Mutating a minibinder against a bacterial globin

The target is a globin from Alphaproteobacteria, a member of a family of helical proteins known for holding heme. Its sequence, which may be one domain of the full protein, is: MTEQTPYERIGGEPVIRALVARFYALMDTLPAASACRAIHPPSLAQAEERLFWYLTGWLGGPPMFVERRGPPMLRRRHLHAPIAGPEIEGWLLCFRQAWAENVTDDALTKMVLPQIEGLAQHMRNRENIV

The site spans helices and loops, with aromatic and aliphatic side chains around Tyr54, Trp58 and Leu119, and a positively charged stretch from Met73 to His80 that includes Arg75 and Arg76.

We start from this 83-residue minibinder: MKIKALVDGKNYKPFGKEKPKIYIHFYDATDKEVTSTLEIKLKNQKQLKKLHKKLEKLVKKYKDNPEKIMEYAEKIAKEVQNE

Structure prediction before any mutation:
Amino acid sequence: MTEQTPYERIGGEPVIRALVARFYALMDTLPAASACRAIHPPSLAQAEERLFWYLTGWLGGPPMFVERRGPPMLRRRHLHAPIAGPEIEGWLLCFRQAWAENVTDDALTKMVLPQIEGLAQHMRNRENIV
Amino acid sequence: MKIKALVDGKNYKPFGKEKPKIYIHFYDATDKEVTSTLEIKLKNQKQLKKLHKKLEKLVKKYKDNPEKIMEYAEKIAKEVQNE
Repeated sequence: MTEQTPYERIGGEPVIRALVARFYALMDTLPAASACRAIHPPSLAQAEERLFWYLTGWLGGPPMFVERRGPPMLRRRHLHAPIAGPEIEGWLLCFRQAWAENVTDDALTKMVLPQIEGLAQHMRNRENIV
Repeated sequence: MKIKALVDGKNYKPFGKEKPKIYIHFYDATDKEVTSTLEIKLKNQKQLKKLHKKLEKLVKKYKDNPEKIMEYAEKIAKEVQNE
């Protein structure tokens, strides 16, 4: 039995595209995501494309983000954006919901979502505003 | 000019086959512009987790001394890489 990457198990490029499209659609509409939405530009199109590239490689697929933009350096890339609890909570809310709508594999979910939580928490660069 | 340090790459490609990297960015706190970056290549995710923890402690301990952060980060990185 050949061990599959998460990229292969999730269904590759089509599923990741659907996941990312849904993620940003949720960010654009959910009130609980408003803090996260607020630190994005008016158009989410570029963020959507870049997240698709990033997640593809991050899940073990082709290194699309590295090929197009170089090393991820995500904390460096987010240094100008204020990221605290509300932004992270909104991001994760959108991601978990988009994931649940597109991925039915429970073992894959248990493998991947904890790593997504860690990724999002690593982006924190500000204290919460009271 | 006040220079601060930022550790980056904690969740570098946990499912990919590429060897992980960790970074320390040195940036001007006033305008958030990165002036230099130290790149540390590692063999595996175990080394990444260990080094990340050590570097976070280093940056916190020497928050006002970026030269010490750079010097000690290189020493700590070599120790972790040689496990």

It meets the target through three strands and the loop after the first strand. All structures and binding effects here are computed estimates, and none has been tested experimentally. Mutations always refer to the binder, and each trial is compared with the best design so far, which I call the working design.

Trial 1 is p.Phe15Tyr + p.Lys32Arg + p.Glu33Leu. Loop residue Phe15 lies against target Pro6, Trp58, Leu59, Met111, Val112 and Gln115. On the third strand, Lys32 meets target Leu79 and His80, close to the like charge of Arg126, while Glu33 grazes His80. Once these are introduced, the binder is predicted to become much weaker. No reliable pose emerges, so we cannot read new contacts or single out a cause.

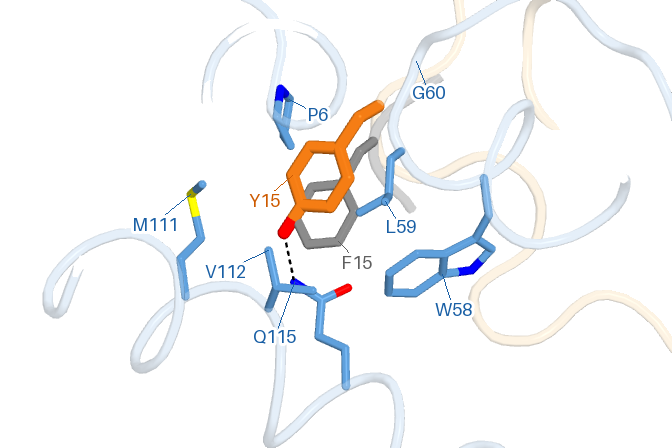
The p.Phe15Tyr site near target Pro6, Trp58, Leu59 and Gln115, with the old side chain gray, the new one orange and target residues blue. Each close-up shows one of several predicted models, with close polar atoms joined by dashes; the text counts only contacts that most of the models share.

Trial 2 is p.Gly9Glu + p.Tyr23Met. Gly9, in the loop, makes a backbone hydrogen bond to target His122, and Tyr23, on the second strand, rests on target Met73. In the model, this variant looks like a far worse binder than the working design. Its placement is again uncertain. Losing glycine's flexibility or tyrosine's flat ring could each be responsible.

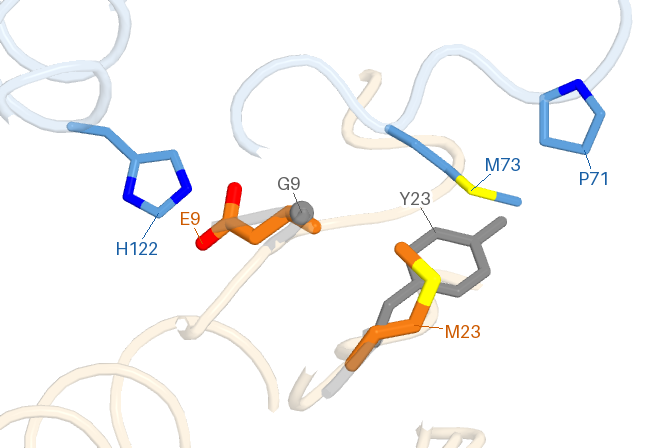
Binder p.Gly9Glu and p.Tyr23Met with target Pro71, Met73 and His122.

Trial 3 is p.Leu6Val + p.Val7Ile + p.Glu18Asn. On the first strand, Leu6 leans on target Arg75 and Val7 hydrogen-bonds to it through the backbone, while loop residue Glu18 skims target Pro63. Assuming the binder acquires these, the predicted complex will be much less stable. Both Arg75 contacts survive, but Asn18 has no lasting partner, and bonds to target His122 and Arg76 vanish elsewhere. Even conservative swaps may unsettle their surroundings.

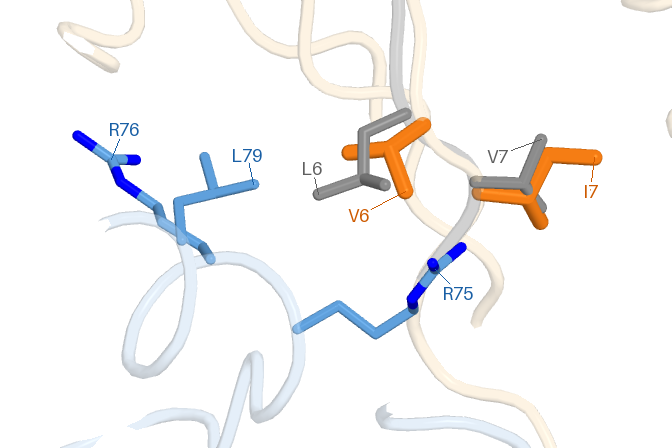
Binder p.Leu6Val and p.Val7Ile with target Arg75, Arg76 and Leu79.

Trial 4 is p.Lys10Gly + p.Phe15Tyr + p.Lys32Tyr. Loop residue Lys10 touches target His122 and bonds to it through the backbone, Phe15 occupies the patch around target Leu59, and Lys32 sits near target Arg126. The set is expected to improve binding, and all three mutations enter the working design. Gly10 lets go of the target. Tyr15 keeps most of its patch and adds a hydrogen bond to target Gln115, while Tyr32 lies against target Leu79 and Arg126 and makes a backbone bond to His80. Replacing a repelling charge with a ring plausibly helps, though no mutation is isolated. Notice that Tyr15 also appeared in trial 1, so its company matters.

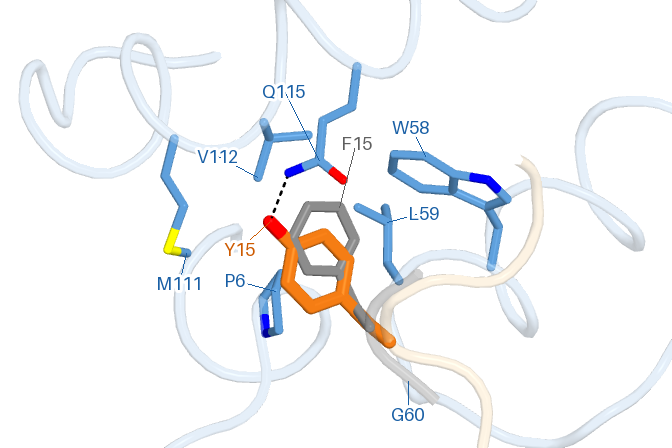
Binder p.Phe15Tyr with target Pro6, Trp58, Leu59, Val112 and Gln115.

Trial 5 is p.Lys13Gly + p.His25Gly + p.Tyr32Glu. Loop residue Lys13 touches target Pro72, His25 on the second strand meets target Met73 and Arg76, and Tyr32 covers target Leu79 and Arg126. With these introduced, the binder becomes far weaker in the prediction. Gly13 and Glu32 only brush the target, and Gly25 loses touch. Lost packing is the likely cost, and the glutamate forms no compensating salt bridge with target Arg126.

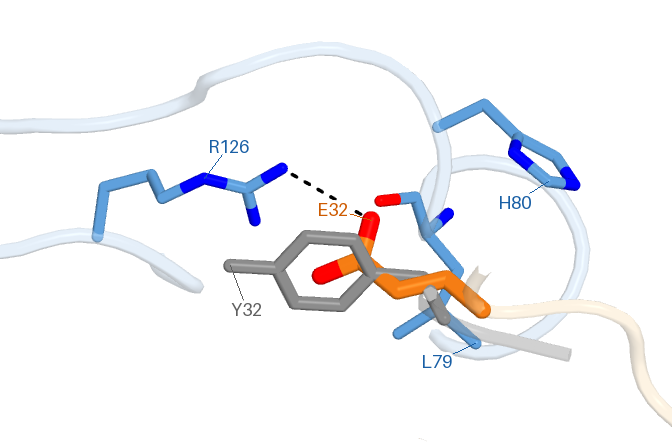
Binder p.Tyr32Glu with target Leu79, His80 and Arg126.

Trial 6 is p.Tyr12Phe + p.Gly16Gln, both in the loop. Tyr12 contacts target Tyr54 and Leu119, and Gly16 hovers by target Gly57, Trp58 and Gly60. This variant looks, by prediction, like a better binder than the working design, and both mutations are carried forward. Phe12 has no stable contact, but Gln16 settles against target Gly57 and Trp58. Binder Asn11 now bonds to target Tyr54 and touches Leu119, and binder Lys13 bonds to target Gln115. The pair seems to reseat the loop so that its polar groups find partners.

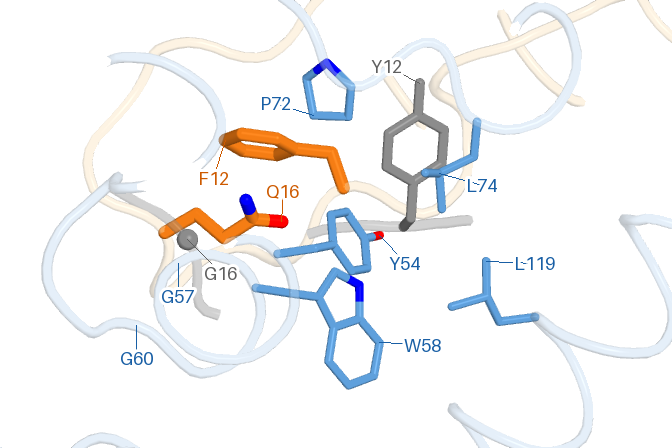
Binder p.Tyr12Phe and p.Gly16Gln with target Tyr54, Gly57, Trp58 and Leu119.

Trial 7 is p.Asn11Gln + p.Lys13Pro + p.His25Asp. Asn11 bonds to target Tyr54 and, through the backbone, Trp58. Lys13 engages target Trp58 and Gln115, and His25 spans target Met73 and Arg76. If the binder acquires these, the modelled complex will be far less stable. Asp25 forms a salt bridge with target Arg76, but Gln11 and Pro13 make none of the old hydrogen bonds. A longer amide and a rigid proline probably distort the loop.

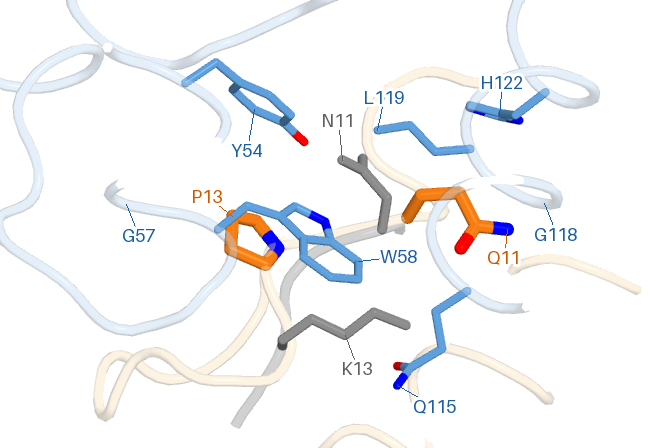
Binder p.Asn11Gln and p.Lys13Pro with target Tyr54, Trp58, Gln115 and Leu119.

Trial 8 is p.Asn11Glu + p.Glu18Asn. Asn11 ties the loop to target Tyr54 and Trp58, and Glu18 now lies along target Pro63 and Val66. The pair is expected to weaken binding. Glu11 only grazes target Tyr54 and Leu119, and Asn18 disengages. A charge may suit that largely nonpolar spot poorly, and asparagine may be too short at position 18.

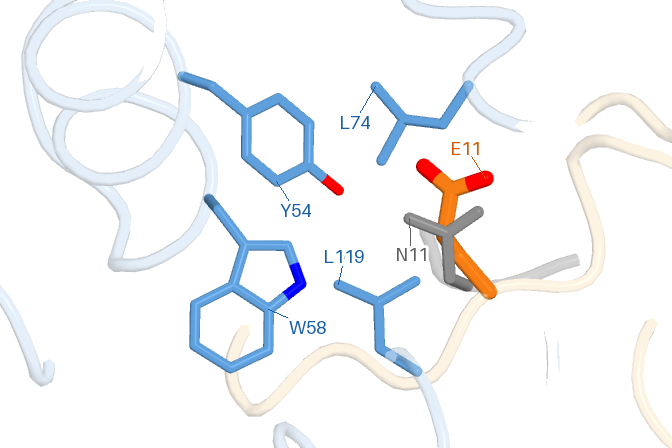
Binder p.Asn11Glu with target Tyr54, Trp58 and Leu119.

Trial 9 is p.Tyr23Asp + p.Val34Ser + p.Glu56Ser. Tyr23 rests on target Met73, Val34 on the third strand meets target Arg76, and Glu56, in the first helix, just reaches target Arg75. Once these are in, the binder is predicted to become much weaker. The model cannot place it with confidence. Small polar residues may remove surface needed for binding or for holding the sheet together.

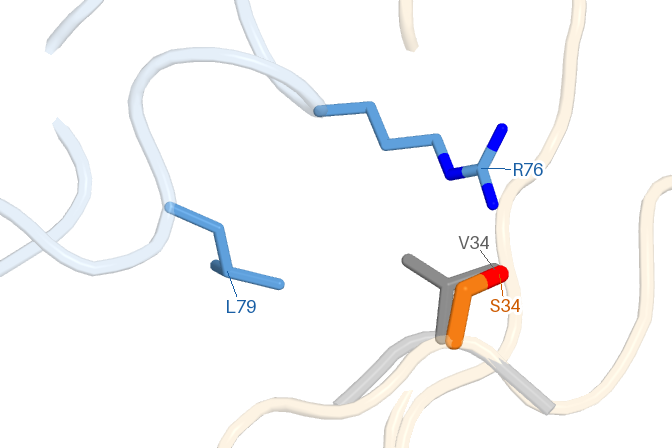
Binder p.Val34Ser with target Arg76 and Leu79.

Trial 10 is p.Lys13Tyr + p.Tyr15Leu. Both old residues hydrogen-bond to target Gln115, with Lys13 also against target Trp58 and Tyr15 against Pro6 and Leu59. The variant looks like a worse binder than the working design in the model. Tyr13 turns to target Tyr54, Leu15 keeps only target Pro6, and binder Asn11 loses its hold. Giving up the bonds to Gln115 probably loosens the loop.

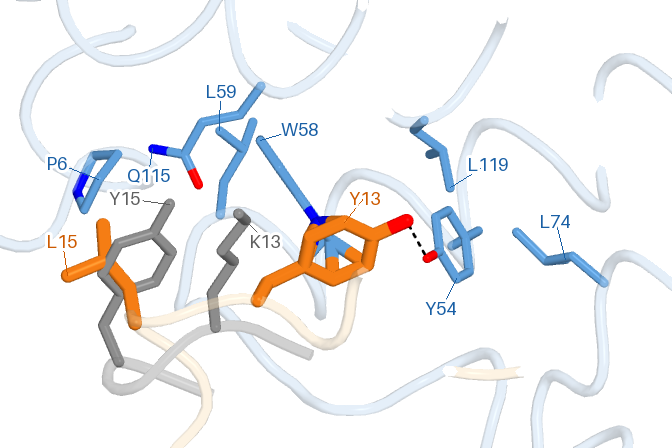
Binder p.Lys13Tyr and p.Tyr15Leu with target Pro6, Tyr54, Trp58 and Gln115.

Trial 11 is p.Tyr15Asn + p.Glu18Asp + p.Glu33Asn. Tyr15 contacts target Pro6, Leu59 and Gln115, Glu18 reaches target Pro63 and Val66, and Glu33 skims target His80. Assuming these changes, the complex is predicted to be much less stable. Asn33 gains a hydrogen bond to target His80, but Asn15 touches only target Gly60, Asp18 comes away, and binder Asn11 loses its bonds. The shorter loop side chains apparently cannot reach the old partners.

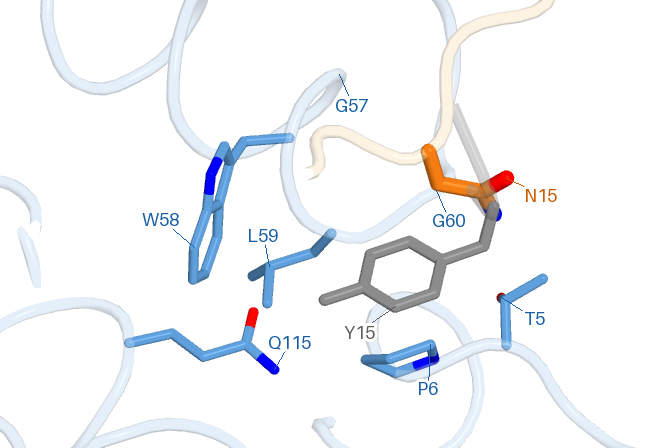
Binder p.Tyr15Asn with target Pro6, Leu59, Gly60 and Gln115.

Trial 12 is p.Asn11Ile + p.Lys17Leu. Asn11 bonds to target Tyr54 and Trp58, while Lys17, further along the loop, bonds to the backbone of target Gly60 and touches Gly61. These mutations are expected to weaken binding. Neither new residue keeps a contact, although binder Phe12 moves onto target Gly118, Leu119 and His122. Hydrocarbon side chains cannot form hydrogen bonds, and the new packing seems a poor exchange.

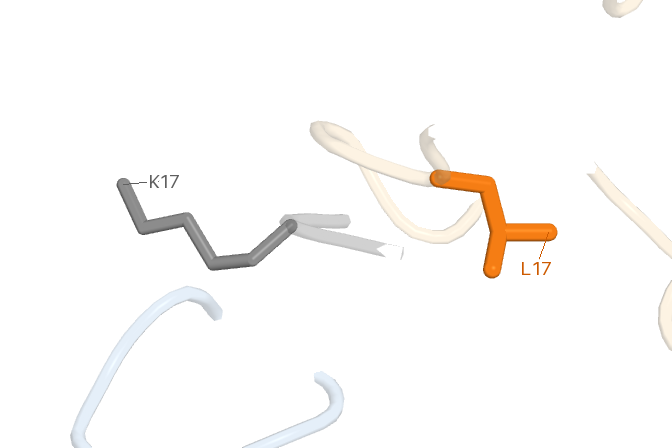
The p.Lys17Leu site, with the old binder laid onto the new pose and no target residue near enough to draw.

Trial 13 is p.Lys17Glu + p.His25Val + p.Glu33Thr. Lys17 holds target Gly60, His25 meets target Met73 and Arg76, and Glu33 brushes target His80. Once they are introduced, the modelled binder becomes weaker. The pose shifts, Glu17 and Thr33 have no consistent partners, and Val25 retains only target Arg76. Like leucine, glutamate cannot donate a hydrogen bond to a backbone carbonyl, which may contribute.

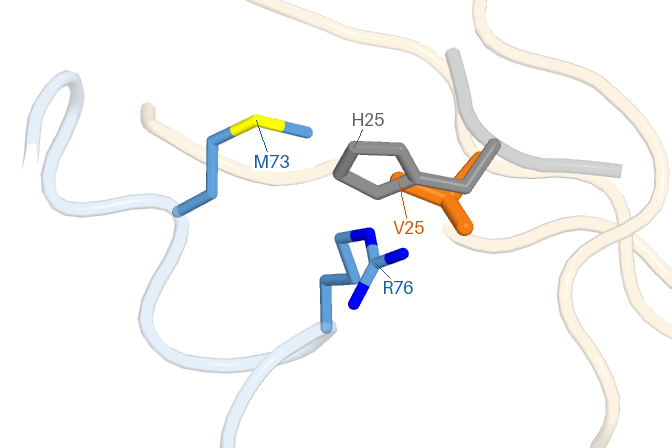
Binder p.His25Val with target Met73 and Arg76.

Trial 14 is p.Glu18Gly + p.His25Asp + p.Tyr32Gly. Glu18 lies on target Pro63 and Val66, and His25 on target Met73 and Arg76. Tyr32 contacts target Leu79 and His80 and by now also hydrogen-bonds to Arg126. This variant is predicted to be a worse binder than the working design. Asp25 again pairs with target Arg76, but the glycines make almost no contact and binder Asn11 comes loose. The salt bridge apparently cannot repay those losses.

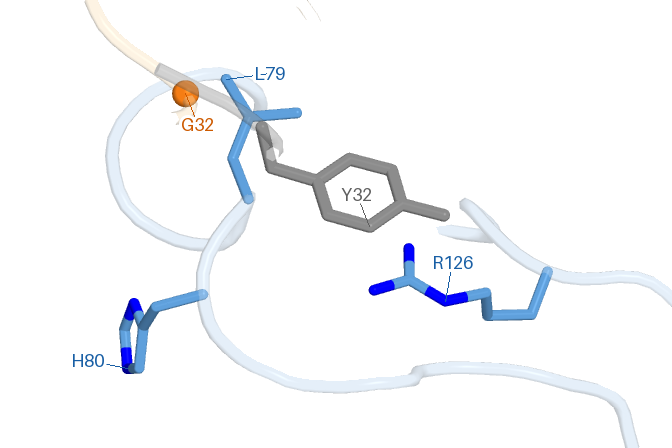
Binder p.Tyr32Gly with target Leu79, His80 and Arg126.

Trial 15 is p.Tyr15Phe + p.Gln16Gly + p.Tyr32Lys, which restores three starting residues. Tyr15 bonds to target Gln115, Gln16 leans on target Gly57 and Trp58, and Tyr32 bonds to target Arg126. If the binder acquires these, the computed complex will be far less stable. Phe15 regains its broad nonpolar patch, but hydrogen bonds from binder positions 11, 13 and 15 disappear, Gly16 hardly makes contact, and Lys32 again faces a like charge. So Gly10 and Phe12 alone do not sustain the predicted gains.

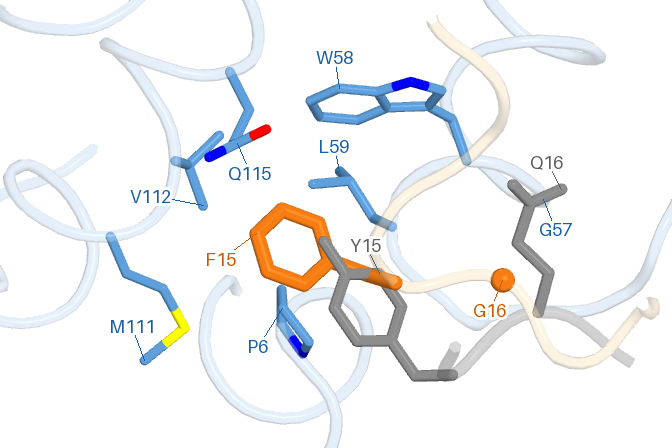
Binder p.Tyr15Phe and p.Gln16Gly with target Gly57, Trp58, Leu59 and Gln115.

Trial 16 is p.Val7His + p.Glu33Asn. Val7 makes its backbone bond to target Arg75, and Glu33 lightly touches target His80. The pair is expected to weaken binding. His7 keeps that bond and adds contact with target His122, while Asn33 stays marginal. Binder Asn11 loses its contacts, suggesting that the larger residue at position 7 may displace the loop.

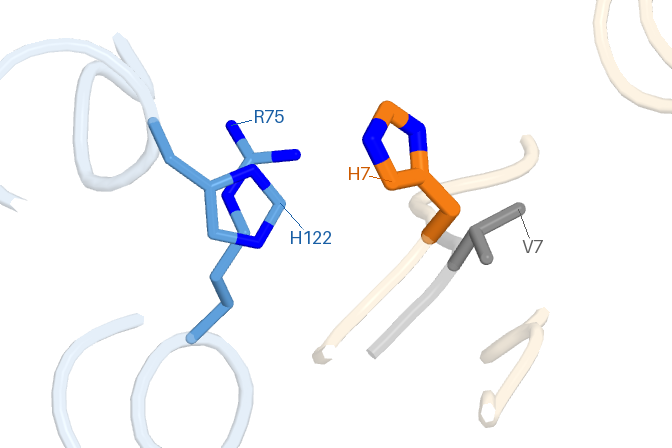
Binder p.Val7His with target Arg75 and His122.

Trial 17 is p.Asp8Gln + p.Lys13Tyr + p.Lys17Arg. Asp8, on the first strand, bonds to the backbone of target Leu74, Arg75 and Arg76, while Lys13 bonds to target Gln115 and Lys17 to target Gly60. With these introduced, the binder is predicted to become far weaker. Gln8 preserves the backbone bonds, and Tyr13 spreads over target Tyr54, Trp58 and their neighbours, but leaves Gln115. Arg17 loses contact despite keeping the charge. The loss of loop bonds, or of the negative charge near the target's arginines, may explain it.

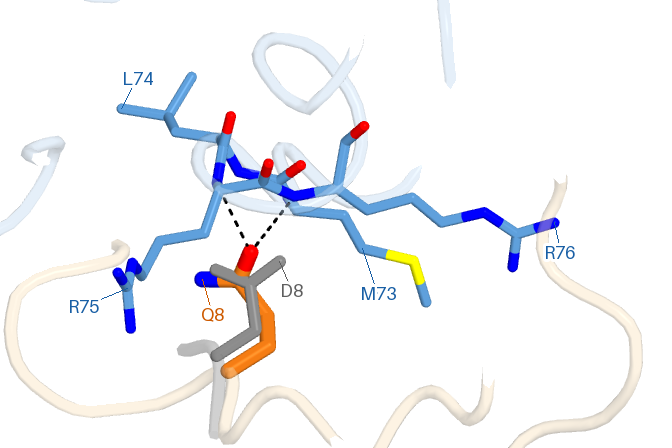
Binder p.Asp8Gln with target Met73, Leu74, Arg75 and Arg76.

Trial 18 is p.Gln16Pro + p.Tyr23Phe + p.Val34Leu. Gln16 lies against target Gly57 and Trp58, Tyr23 against target Met73, and Val34 against target Arg76. In the model, this variant looks like a much worse binder than the working design. Phe23 and Leu34 keep their partners, but Pro16 and binder Asn11 both detach. Proline's constrained backbone is a plausible cause, though it is not tested alone.

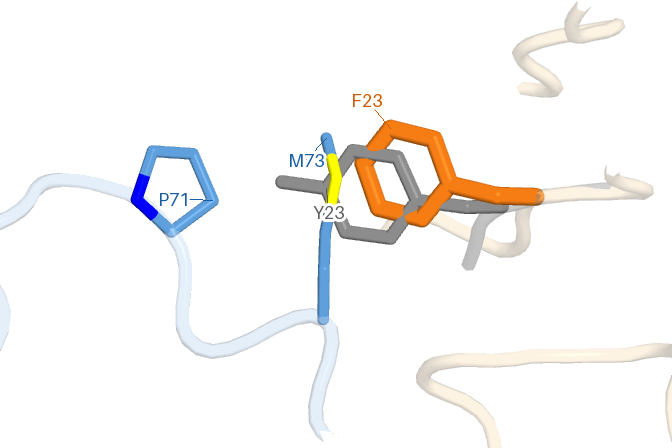
Binder p.Tyr23Phe with target Pro71 and Met73.

The best design overall comes from trial 6 and carries p.Lys10Gly + p.Tyr12Phe + p.Phe15Tyr + p.Gly16Gln + p.Lys32Tyr. It is predicted to bind far better than the start, with a confidently modelled interface. Its sequence is: MKIKALVDGGNFKPYQKEKPKIYIHFYDATDYEVTSTLEIKLKNQKQLKKLHKKLEKLVKKYKDNPEKIMEYAEKIAKEVQNE

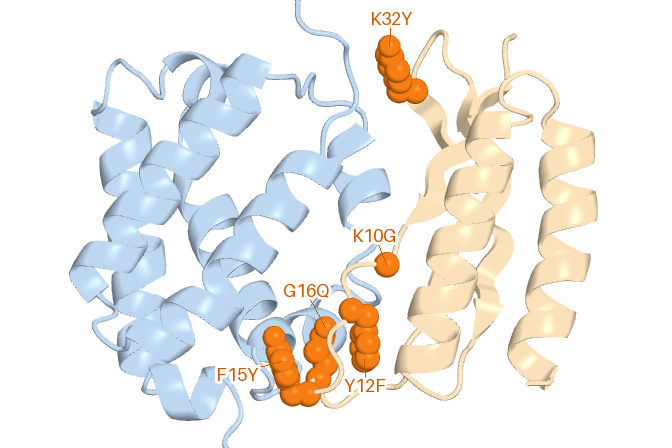
The final complex, with the target pale blue, the binder pale orange and side chains that differ from the start as orange spheres.

So what does this target want? Remembering that mutations always came in groups, the predictions favor a binder loop that combines packing with well-placed hydrogen bonds. That means a short amide at position 11 for target Tyr54, lysine at 13 and tyrosine at 15 for target Gln115, glutamine at 16 against target Trp58, lysine at 17 for target Gly60, and a glutamate at 18 long enough to reach target Pro63 and Val66.

On the strands, they favor keeping Leu6, Val7 and Asp8 along target Arg75, rings at 23 and 25 over target Met73, and Val34 and Thr37 beside target Arg76. Tyr27 and Tyr32 cover target Leu79, with Tyr32 also bonding to Arg126.

They argue against a positive charge at binder position 32, prolines at 13 or 16, and shrinking side chains that provide packing. Above all, they disfavor buying a new salt bridge or nonpolar contact at the cost of the loop's hydrogen bonds.